# Mutating a minibinder against a mannose transporter component

The target is the mannose-specific EIIAB component of a Clostridium phosphotransferase system, possibly just one domain of it. Such systems couple sugar uptake to phosphorylation.

Target sequence: MTTNVIIVGHGNYGTGIESSIKLLAGQTEGVEFIDFLEEDTDVTLKDKISKAIANGETAKTLFVCDLLGGTPFKVCVEISYEKENMEVVAGCNIGAILETILLKDTMEIGELADNIVKGTKDTAVRFLKVKPAEAAGNDDLSFEDGI

The starting binder has 80 residues: GKTLAEKEREAEEFKKELMREFLKNGLSRENAREAIAELFAKLPYPPKEQRKALMLIYLQRGIARSQRRAAERLENGENN

Modelled complex:
């Protein structure tokens, strides 16, 4: 049994994140991407999410929602309420989501949820413009080629 | 599959590749070492197909750490 990660949000959040994840890491397993579209309601969204859970065949699920307090978030909280192996997070950045997808089967579900939140906070930065000498000479950030 | 010895050999080779790339991208050896240690604490035997993505993820962590240290130095050093 593995962890299922369900990424859900407004508009093309799900498919948009999917596009980025596939570019950066290729195909992934145990990850579902769900859009809450203009034609959706909380009922149709709950149906989409429930089908994604059934398809995963896992005892553990991490819901990754775009916005804290939005309909996708509220639906995921409702689904997870009575299920000990389900956790919900919101407001996470793409780098933390990618890391979480790659590490999802290496830790317990609560630990995974804490890790994605910490990763988001740790990598949400405002770039500080400093002179090289003020950077202590040990770091000289160069972005000559992309990874 | 692979034996433990093969996995360990591949992990060590990847650590060396990470160090080279992180230094090429301007991280200090200290920041690079810390980012690599963070990765391998969570995933001791990274699969080959994940290595490019993991390199990007842990490069960003090293950059974030560098920015935090620069901010700390600015708070402490610019009042000299």
């Amino acid at each position: 049994m593995t962890t299922n990660v369900i990424i859900v949000g407004h508009g093309n959040y799900g498919t948009g994140i999917e596009s980025s994840i596939k570019l950066l890491a290729g195909q992934t397993e145990g990850v579902e991407f769900i859009d809450f579209l203009e034609e959706d309601t909380d009922v149709t969204l709950k149906d989409k999410i429930s089908k994604a859970i059934a398809n995963g065949e896992t005892a553990k699920t991490l819901f990754v929602c775009d916005l804290l307090g939005g309909t996708p978030f509220k639906v995921c909280v409702e689904i997870s309420y009575e299920k000990e192996n389900m956790e919900v997070v919101a407001g996470c950045n793409i780098g933390a989501i990618l890391e979480t997808i790659l590490l999802k089967d290496t830790m317990e579900i609560g630990e995974l949820a804490d890790n994605i939140v910490k990763g988001t906070k740790d990598t949400a930065v405002r770039f500080l413009k400093v002179k090289p000498a003020e950077a202590a000479g040990n770091d000289d950030l160069s972005f000559e080629d992309g990874i | 599959g692979k034996t433990l010895a093969e996995k360990e050999r591949e992990a060590e080779e990847f650590k060396k590749e990470l160090m080279r790339e992180f230094l090429k991208n301007g991280l200090s050896r200290e920041n690079a070492r810390e980012a690599i240690a963070e990765l391998f604490a969570k995933l001791p035997y990274p699969p080959k197909e994940q290595r490019k993505a993991l390199m990007l993820i842990y490069l960003q962590r090293g950059i974030a750490r560098s920015q935090r240290r620069a901010a700390e130095r600015l708070e402490n050093g610019e009042n000299n």

The site spans a helical surface around target Glu99, Leu102 and Leu103 and extends past Thr123 to a loop carrying Phe127 and Leu128. The binder meets it mainly with its third helix.

All structures and binding outcomes here are computed, not measured. Each round mutates the reference, the best binder so far, and is judged against it.

## Round 1: glycine 26 to arginine, leucine 54 to methionine, alanine 64 to asparagine

Would these mutations be worth keeping? Prediction: no, binding declines sharply.

In the reference, binder Leu54 rests against target Leu102 and binder Ala64 against target Thr123, while Gly26 sits in a loop with no stable contact. The mutant cannot be placed reliably on the target, so there are no new contacts to show which change is responsible.

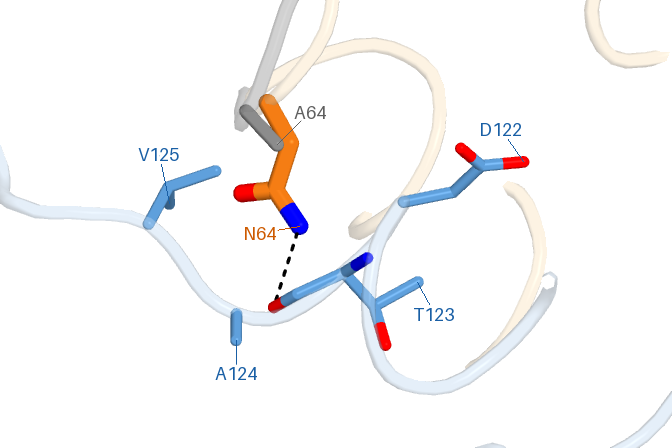
Alanine 64 to asparagine near target Asp122, Thr123 and Val125, with the old side chain gray, the new one orange and target residues blue. Each close-up shows one of several predicted models, with close polar atoms joined by dashes; the description keeps to bonds found in a majority of the models.

## Round 2: asparagine 25 to glutamine, glutamine 50 to leucine, methionine 55 to lysine

What happens to affinity with this trio? Prediction: it holds about steady.

Binder Leu50 lies against target Leu102 just as glutamine did, and positions 25 and 55 stay out of steady contact. Binder Glu38 now approaches the similarly charged target Glu99. A more hydrophobic partner for Leu102 brings no evident benefit in this combination, and the reference stands.

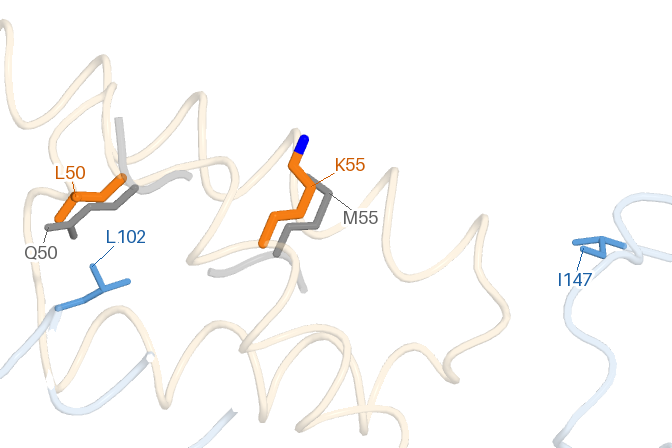
Glutamine 50 to leucine and methionine 55 to lysine, with target Leu102 and Ile147.

## Round 3: glutamine 67 to leucine, alanine 70 to leucine

Gain, loss or no change from two leucines? Prediction: loss.

Binder Gln67 touches target Phe127 and Leu128 and hydrogen-bonds to the Leu128 backbone. Leucine contacts target Val125, Phe127 and Leu141 but cannot make that bond. Binder Leu70 settles against target Leu128 and Val130, which alanine only grazed. The extra packing may not repay the lost hydrogen bond.

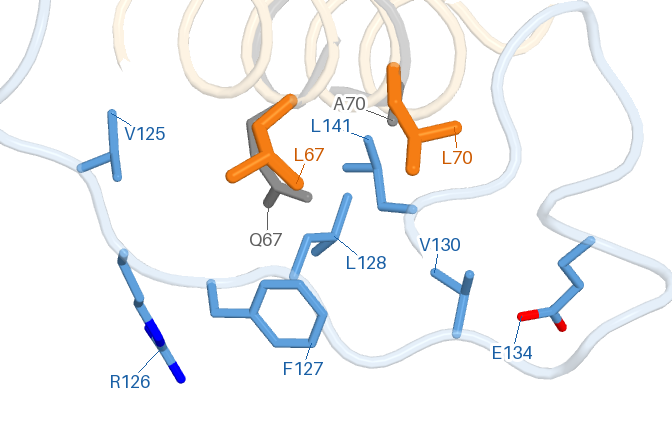
Glutamine 67 to leucine and alanine 70 to leucine, near target Val125, Phe127, Leu128 and Val130.

## Round 4: glycine 26 to leucine

Does this mutation reduce affinity? Prediction: yes, it seems to fall steeply.

Binder Gly26 has no lasting target contact, yet replacing it alone leaves no trustworthy binding pose. Contacts do not explain this. Glycine allows backbone angles that other residues resist, so the loop after the first helix may depend on it.

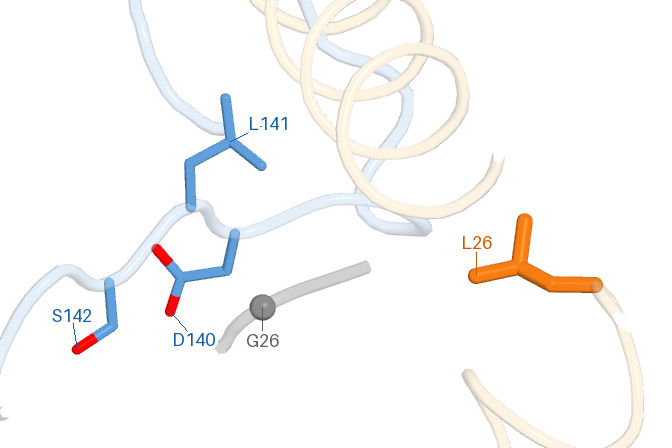
Glycine 26 to leucine, laid onto the earlier design's pose, near target Asp140, Leu141 and Ser142.

## Round 5: glutamine 60 to serine

Suppose serine goes in: what happens to binding? Prediction: it increases.

Binder Gln60, on the third helix, leans on target Thr123, whereas the shorter serine has no steady partner. Losing a contact does not explain a gain, though a smaller side chain might relieve crowding or avoid burying a polar amide. The Ser60 design becomes the reference.

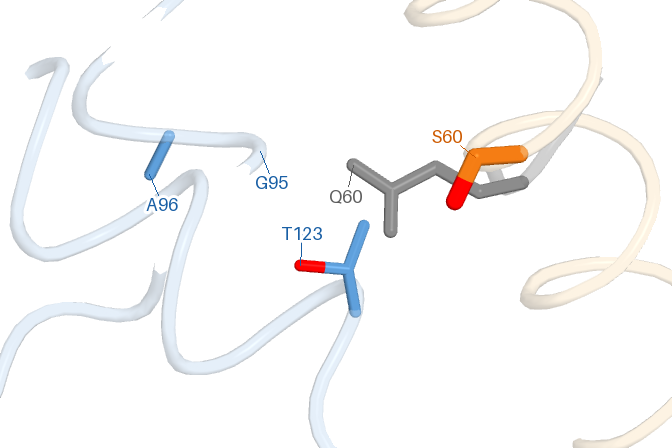
Glutamine 60 to serine, with target Gly95, Ala96 and Thr123.

## Round 6: serine 66 to methionine, alanine 70 to leucine, leucine 74 to valine

Would this set be worth adopting? Prediction: not especially; binding barely changes.

Binder Met66 only brushes target Leu141, as serine did. Binder Leu70 gains packing against target Leu128 and Val130, while shortening residue 74 gives up its contact with Leu128. The two effects may cancel.

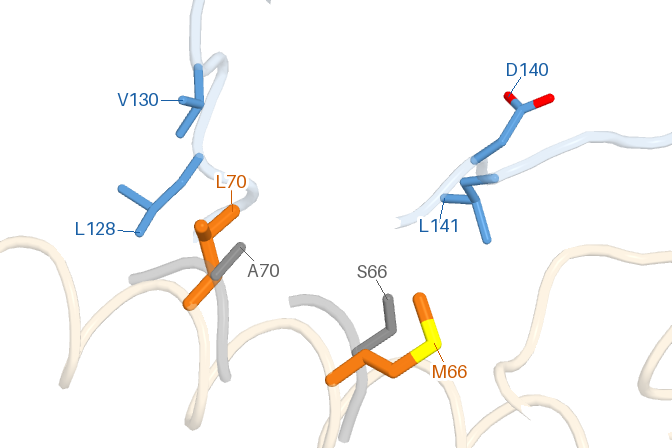
Alanine 70 to leucine and serine 66 to methionine, near target Leu128, Val130 and Leu141.

## Round 7: glycine 26 to isoleucine, leucine 43 to glutamate, isoleucine 63 to valine

What do these mutations do to affinity? Prediction: it falls a long way.

In the reference, binder Leu43 packs against target Leu103 and binder Ile63 against target Phe143. The mutant has no dependable pose. Glutamate is a poor partner for leucine, but round 4 suggests that losing Gly26 could be enough.

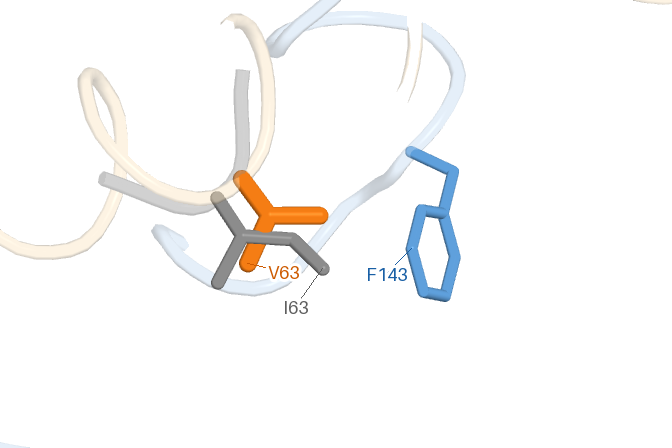
Isoleucine 63 to valine beside target Phe143.

## Round 8: alanine 70 to leucine

Gain, loss or no change from this mutation alone? Prediction: essentially no change.

Binder Leu70 again reaches target Leu128 and Val130, but binder Leu74 loses its hold on Leu128 even though it is unmutated. One hydrophobic contact appears to replace another, and the reference stays.

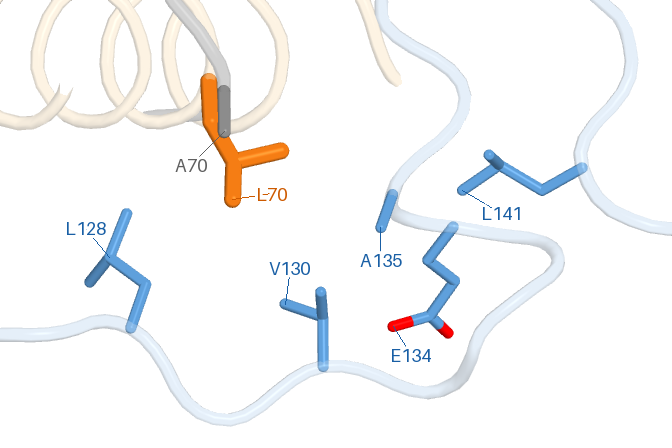
Alanine 70 to leucine, with target Leu128, Val130 and Glu134.

## Round 9: asparagine 25 to glutamine, alanine 70 to leucine

Does this pair reduce affinity? Prediction: no, it seems steady.

Binder Leu70 takes over target Leu128 from Leu74 as before. Binder Gln25, on the first helix, merely skims Gly146 and Ile147 at the target's tail, which apparently adds little.

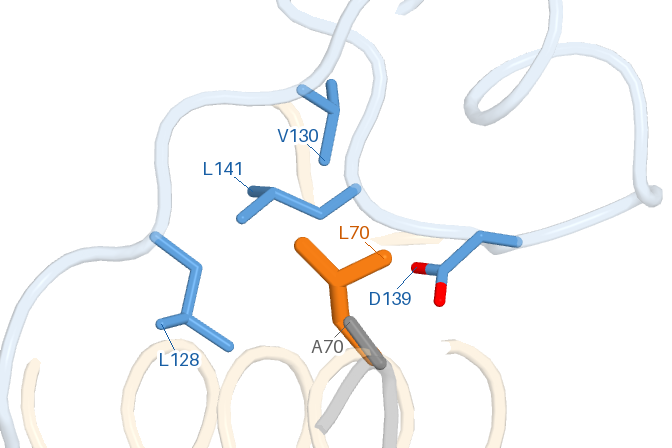
Alanine 70 to leucine near target Leu128, Val130 and Leu141.

## Round 10: asparagine 25 to glutamine, arginine 51 to glutamine, leucine 54 to phenylalanine

With all three introduced, what happens to binding? Prediction: it increases.

Binder Leu54 contacts target Leu102, and the broader phenylalanine covers both Leu102 and Leu103. Binder positions 25 and 51 have no steady contact before or after. A ring spanning this hydrophobic patch is the likeliest explanation, although it is not tested alone. All three mutations enter the reference.

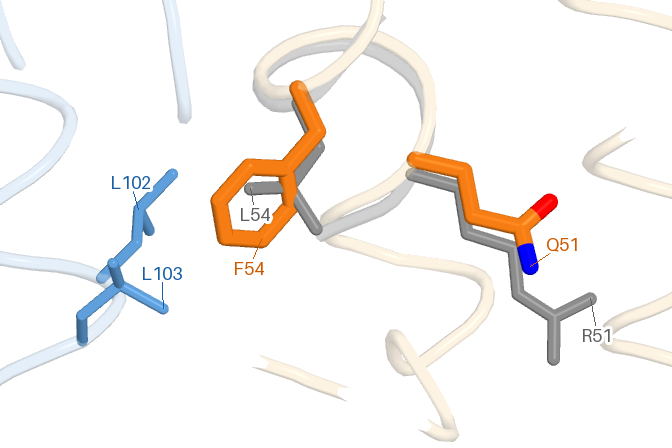
Leucine 54 to phenylalanine and arginine 51 to glutamine, with target Leu102 and Leu103.

## Round 11: leucine 56 to isoleucine, alanine 70 to leucine

Would these two be worth keeping? Prediction: not really; binding is much the same.

Binder residue 56 hardly reaches target Leu24 in either form, and Leu70 makes its usual contacts with target Leu128 and Val130. Binder Arg68 now touches target Asp122, and binder Arg61 forms a salt bridge with it while nearing the positive target Lys118. That repulsion may offset the added contacts.

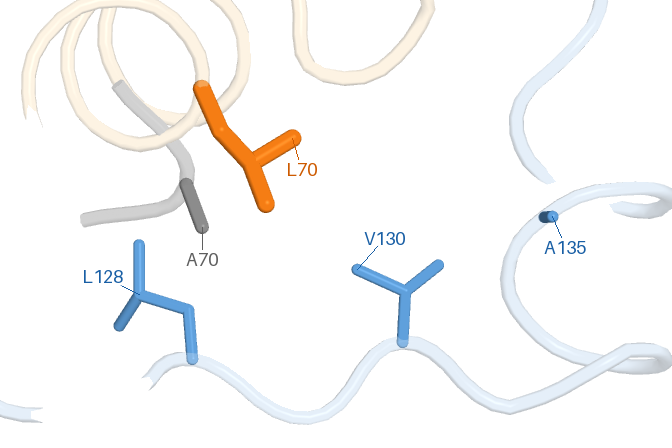
Alanine 70 to leucine, with target Leu128, Val130 and Ala135.

## Round 12: leucine 43 to alanine, alanine 64 to serine, alanine 71 to glycine

How does affinity respond to this trio? Prediction: it drops heavily.

Shrinking binder Leu43 removes most of its contact with target Leu103. Binder Ser64 still meets target Thr123, Gly71 still only grazes target Leu128, and Ile63 picks up target Phe143. Lost hydrophobic packing is a plausible cause, but serine and especially glycine could also loosen the third helix.

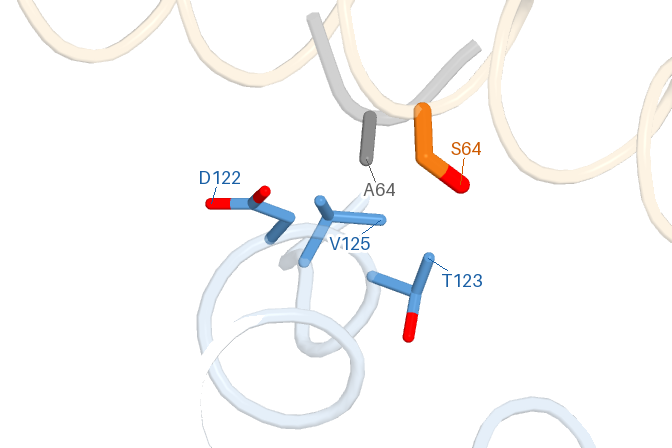
Alanine 64 to serine, near target Asp122, Thr123 and Val125.

## Round 13: isoleucine 57 to tyrosine, alanine 70 to leucine

Gain, loss or no change from this pair? Prediction: gain.

Binder Ile57 contacts target Leu98 and Glu99. Tyrosine keeps Glu99 and lies over target Gly95 and Ala96, whose tiny side chains leave room for a ring, while binder Ala53 picks up Leu98. Binder Arg61 moves its salt bridge from target Glu99 to Asp122, close to Lys118.

Binder Leu70 packs against target Leu128 and Val130, as it did in earlier rounds without a predicted gain. That points toward the tyrosine, without isolating it. Both mutations join the reference.

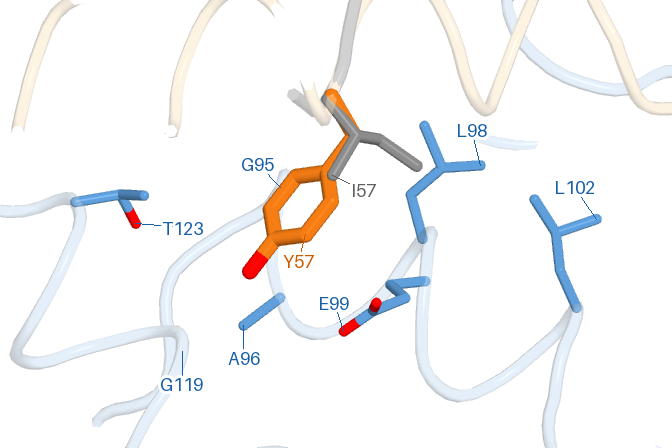
Isoleucine 57 to tyrosine, with target Gly95, Ala96, Leu98 and Glu99.

## Round 14: alanine 53 to leucine, tyrosine 57 to leucine

Do these leucines reduce affinity? Prediction: yes, it seems to decrease greatly.

Binder Leu57 trades target Ala96 for Leu98, while Leu53 keeps target Ala25 but trades Leu98 for Leu102. Binder Arg61 regains its bridge to target Glu99, and binder Lys42 slips off target Leu103. Losing the flat ring, crowding at position 53, or both could spoil the fit.

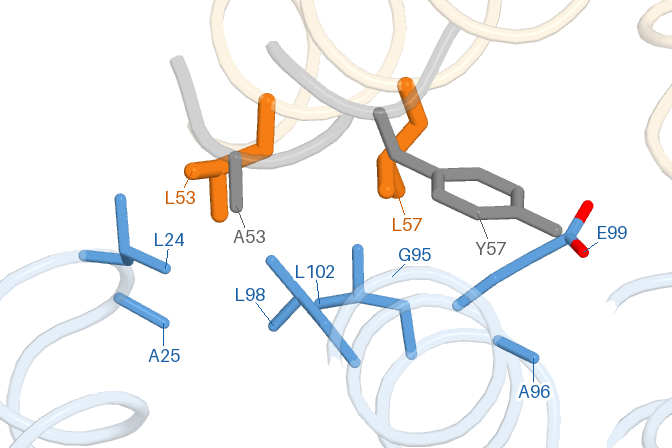
Tyrosine 57 to leucine and alanine 53 to leucine, near target Ala25, Gly95, Ala96, Leu98 and Leu102.

## Round 15: serine 28 to glutamine, arginine 61 to glutamine

Suppose both glutamines go in: what happens to binding? Prediction: it decreases substantially.

Binder Gln61 touches target Thr123 and escapes the repulsion from Lys118, but forfeits the salt bridge to Asp122. In the binder's loop, Gln28 makes hydrogen bonds to target Asn138 and Asp139, where serine had no steady partner. The missing salt bridge probably outweighs these additions, though the mutations are not tested separately.

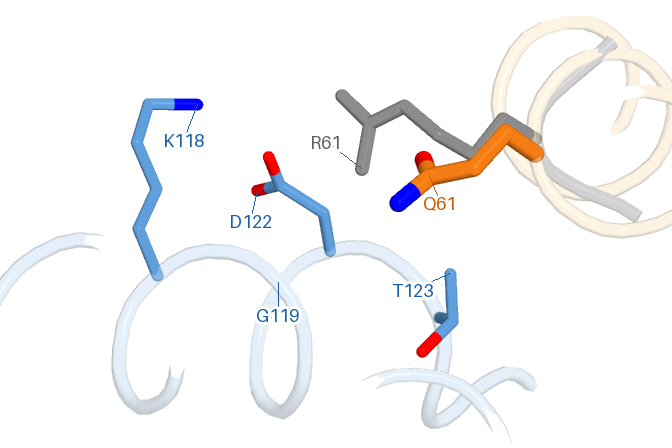
Arginine 61 to glutamine, with target Lys118, Asp122 and Thr123.

## Round 16: arginine 68 to proline

Would proline be worth keeping? Prediction: no, binding declines severely.

Binder Arg68 hydrogen-bonds to the backbone of target Asp122. Proline touches target Leu128 instead, and the pose shifts. Binder Gln67 loses its hydrogen bond to Leu128, and Leu70 leaves both Leu128 and Val130. Proline lacks the backbone NH a helix needs, so a distorted third helix likely spreads the damage.

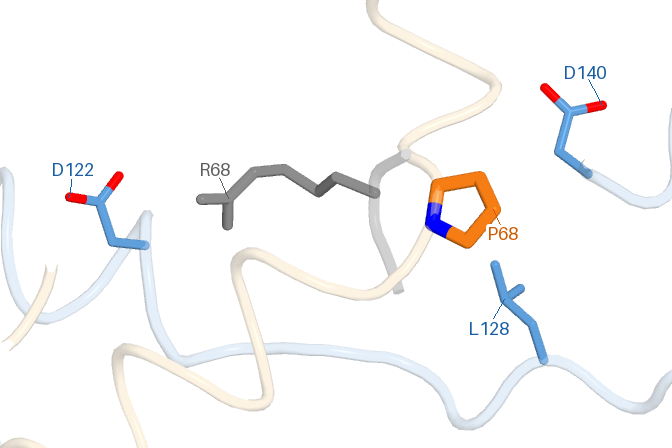
Arginine 68 to proline, near target Asp122 and Leu128.

## Round 17: lysine 42 to arginine, arginine 73 to lysine

What happens to affinity with these swaps? Prediction: it falls.

On the binder's second helix, Arg42 keeps lysine's salt bridge to target Glu99, packing against Leu103 and hydrogen bond to Asn115. Binder Lys73 rests on target Asn138, which arginine barely reached. Both swaps preserve charge, and the contacts do not account for the decline.

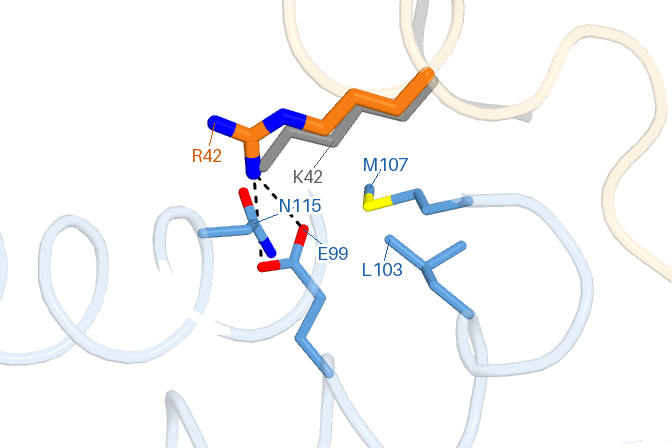
Lysine 42 to arginine, with target Glu99, Leu103 and Asn115.

## What this target wants from a binder

The best design comes from round 13 and is predicted to bind far better than the start, with a confidently modelled interface. It carries Gln25, Gln51, Phe54, Tyr57, Ser60 and Leu70.

Its sequence: GKTLAEKEREAEEFKKELMREFLKQGLSRENAREAIAELFAKLPYPPKEQQKAFMLYYLSRGIARSQRRLAERLENGENN

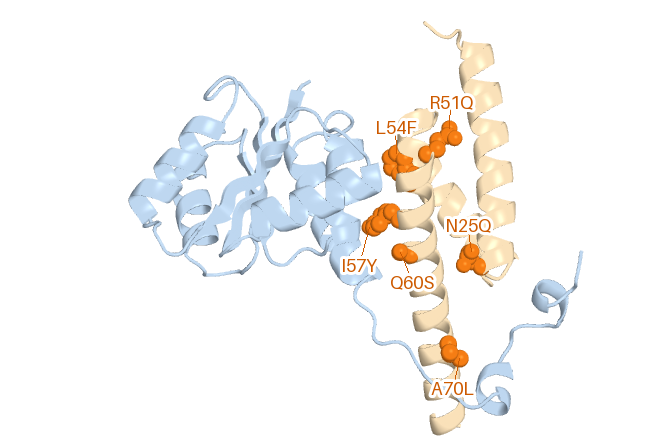
The final complex, with the target pale blue, the binder pale orange and side chains that differ from the start as orange spheres.

The predictions favor hydrophobic cover for target Leu102 and Leu103, supplied by binder Leu43 and Phe54. They also favor a ring at binder position 57 over target Gly95 and Ala96, with small residues nearby at 53 and 60. Of the mutations carried forward, only Ser60 shows a predicted gain on its own; Leu70 adds packing but is neutral alone.

The favored polar anchors are binder Lys42 and Tyr58 at target Glu99, binder Arg61 and Arg68 at target Asp122, and binder Gln67 at the backbone of target Leu128.

The predictions argue against replacing binder Gly26 with a bulky residue or putting proline at 68. Less directly, they disfavor shrinking Leu43, removing the charge at 61 and trading the hydrogen bond at 67 for extra packing.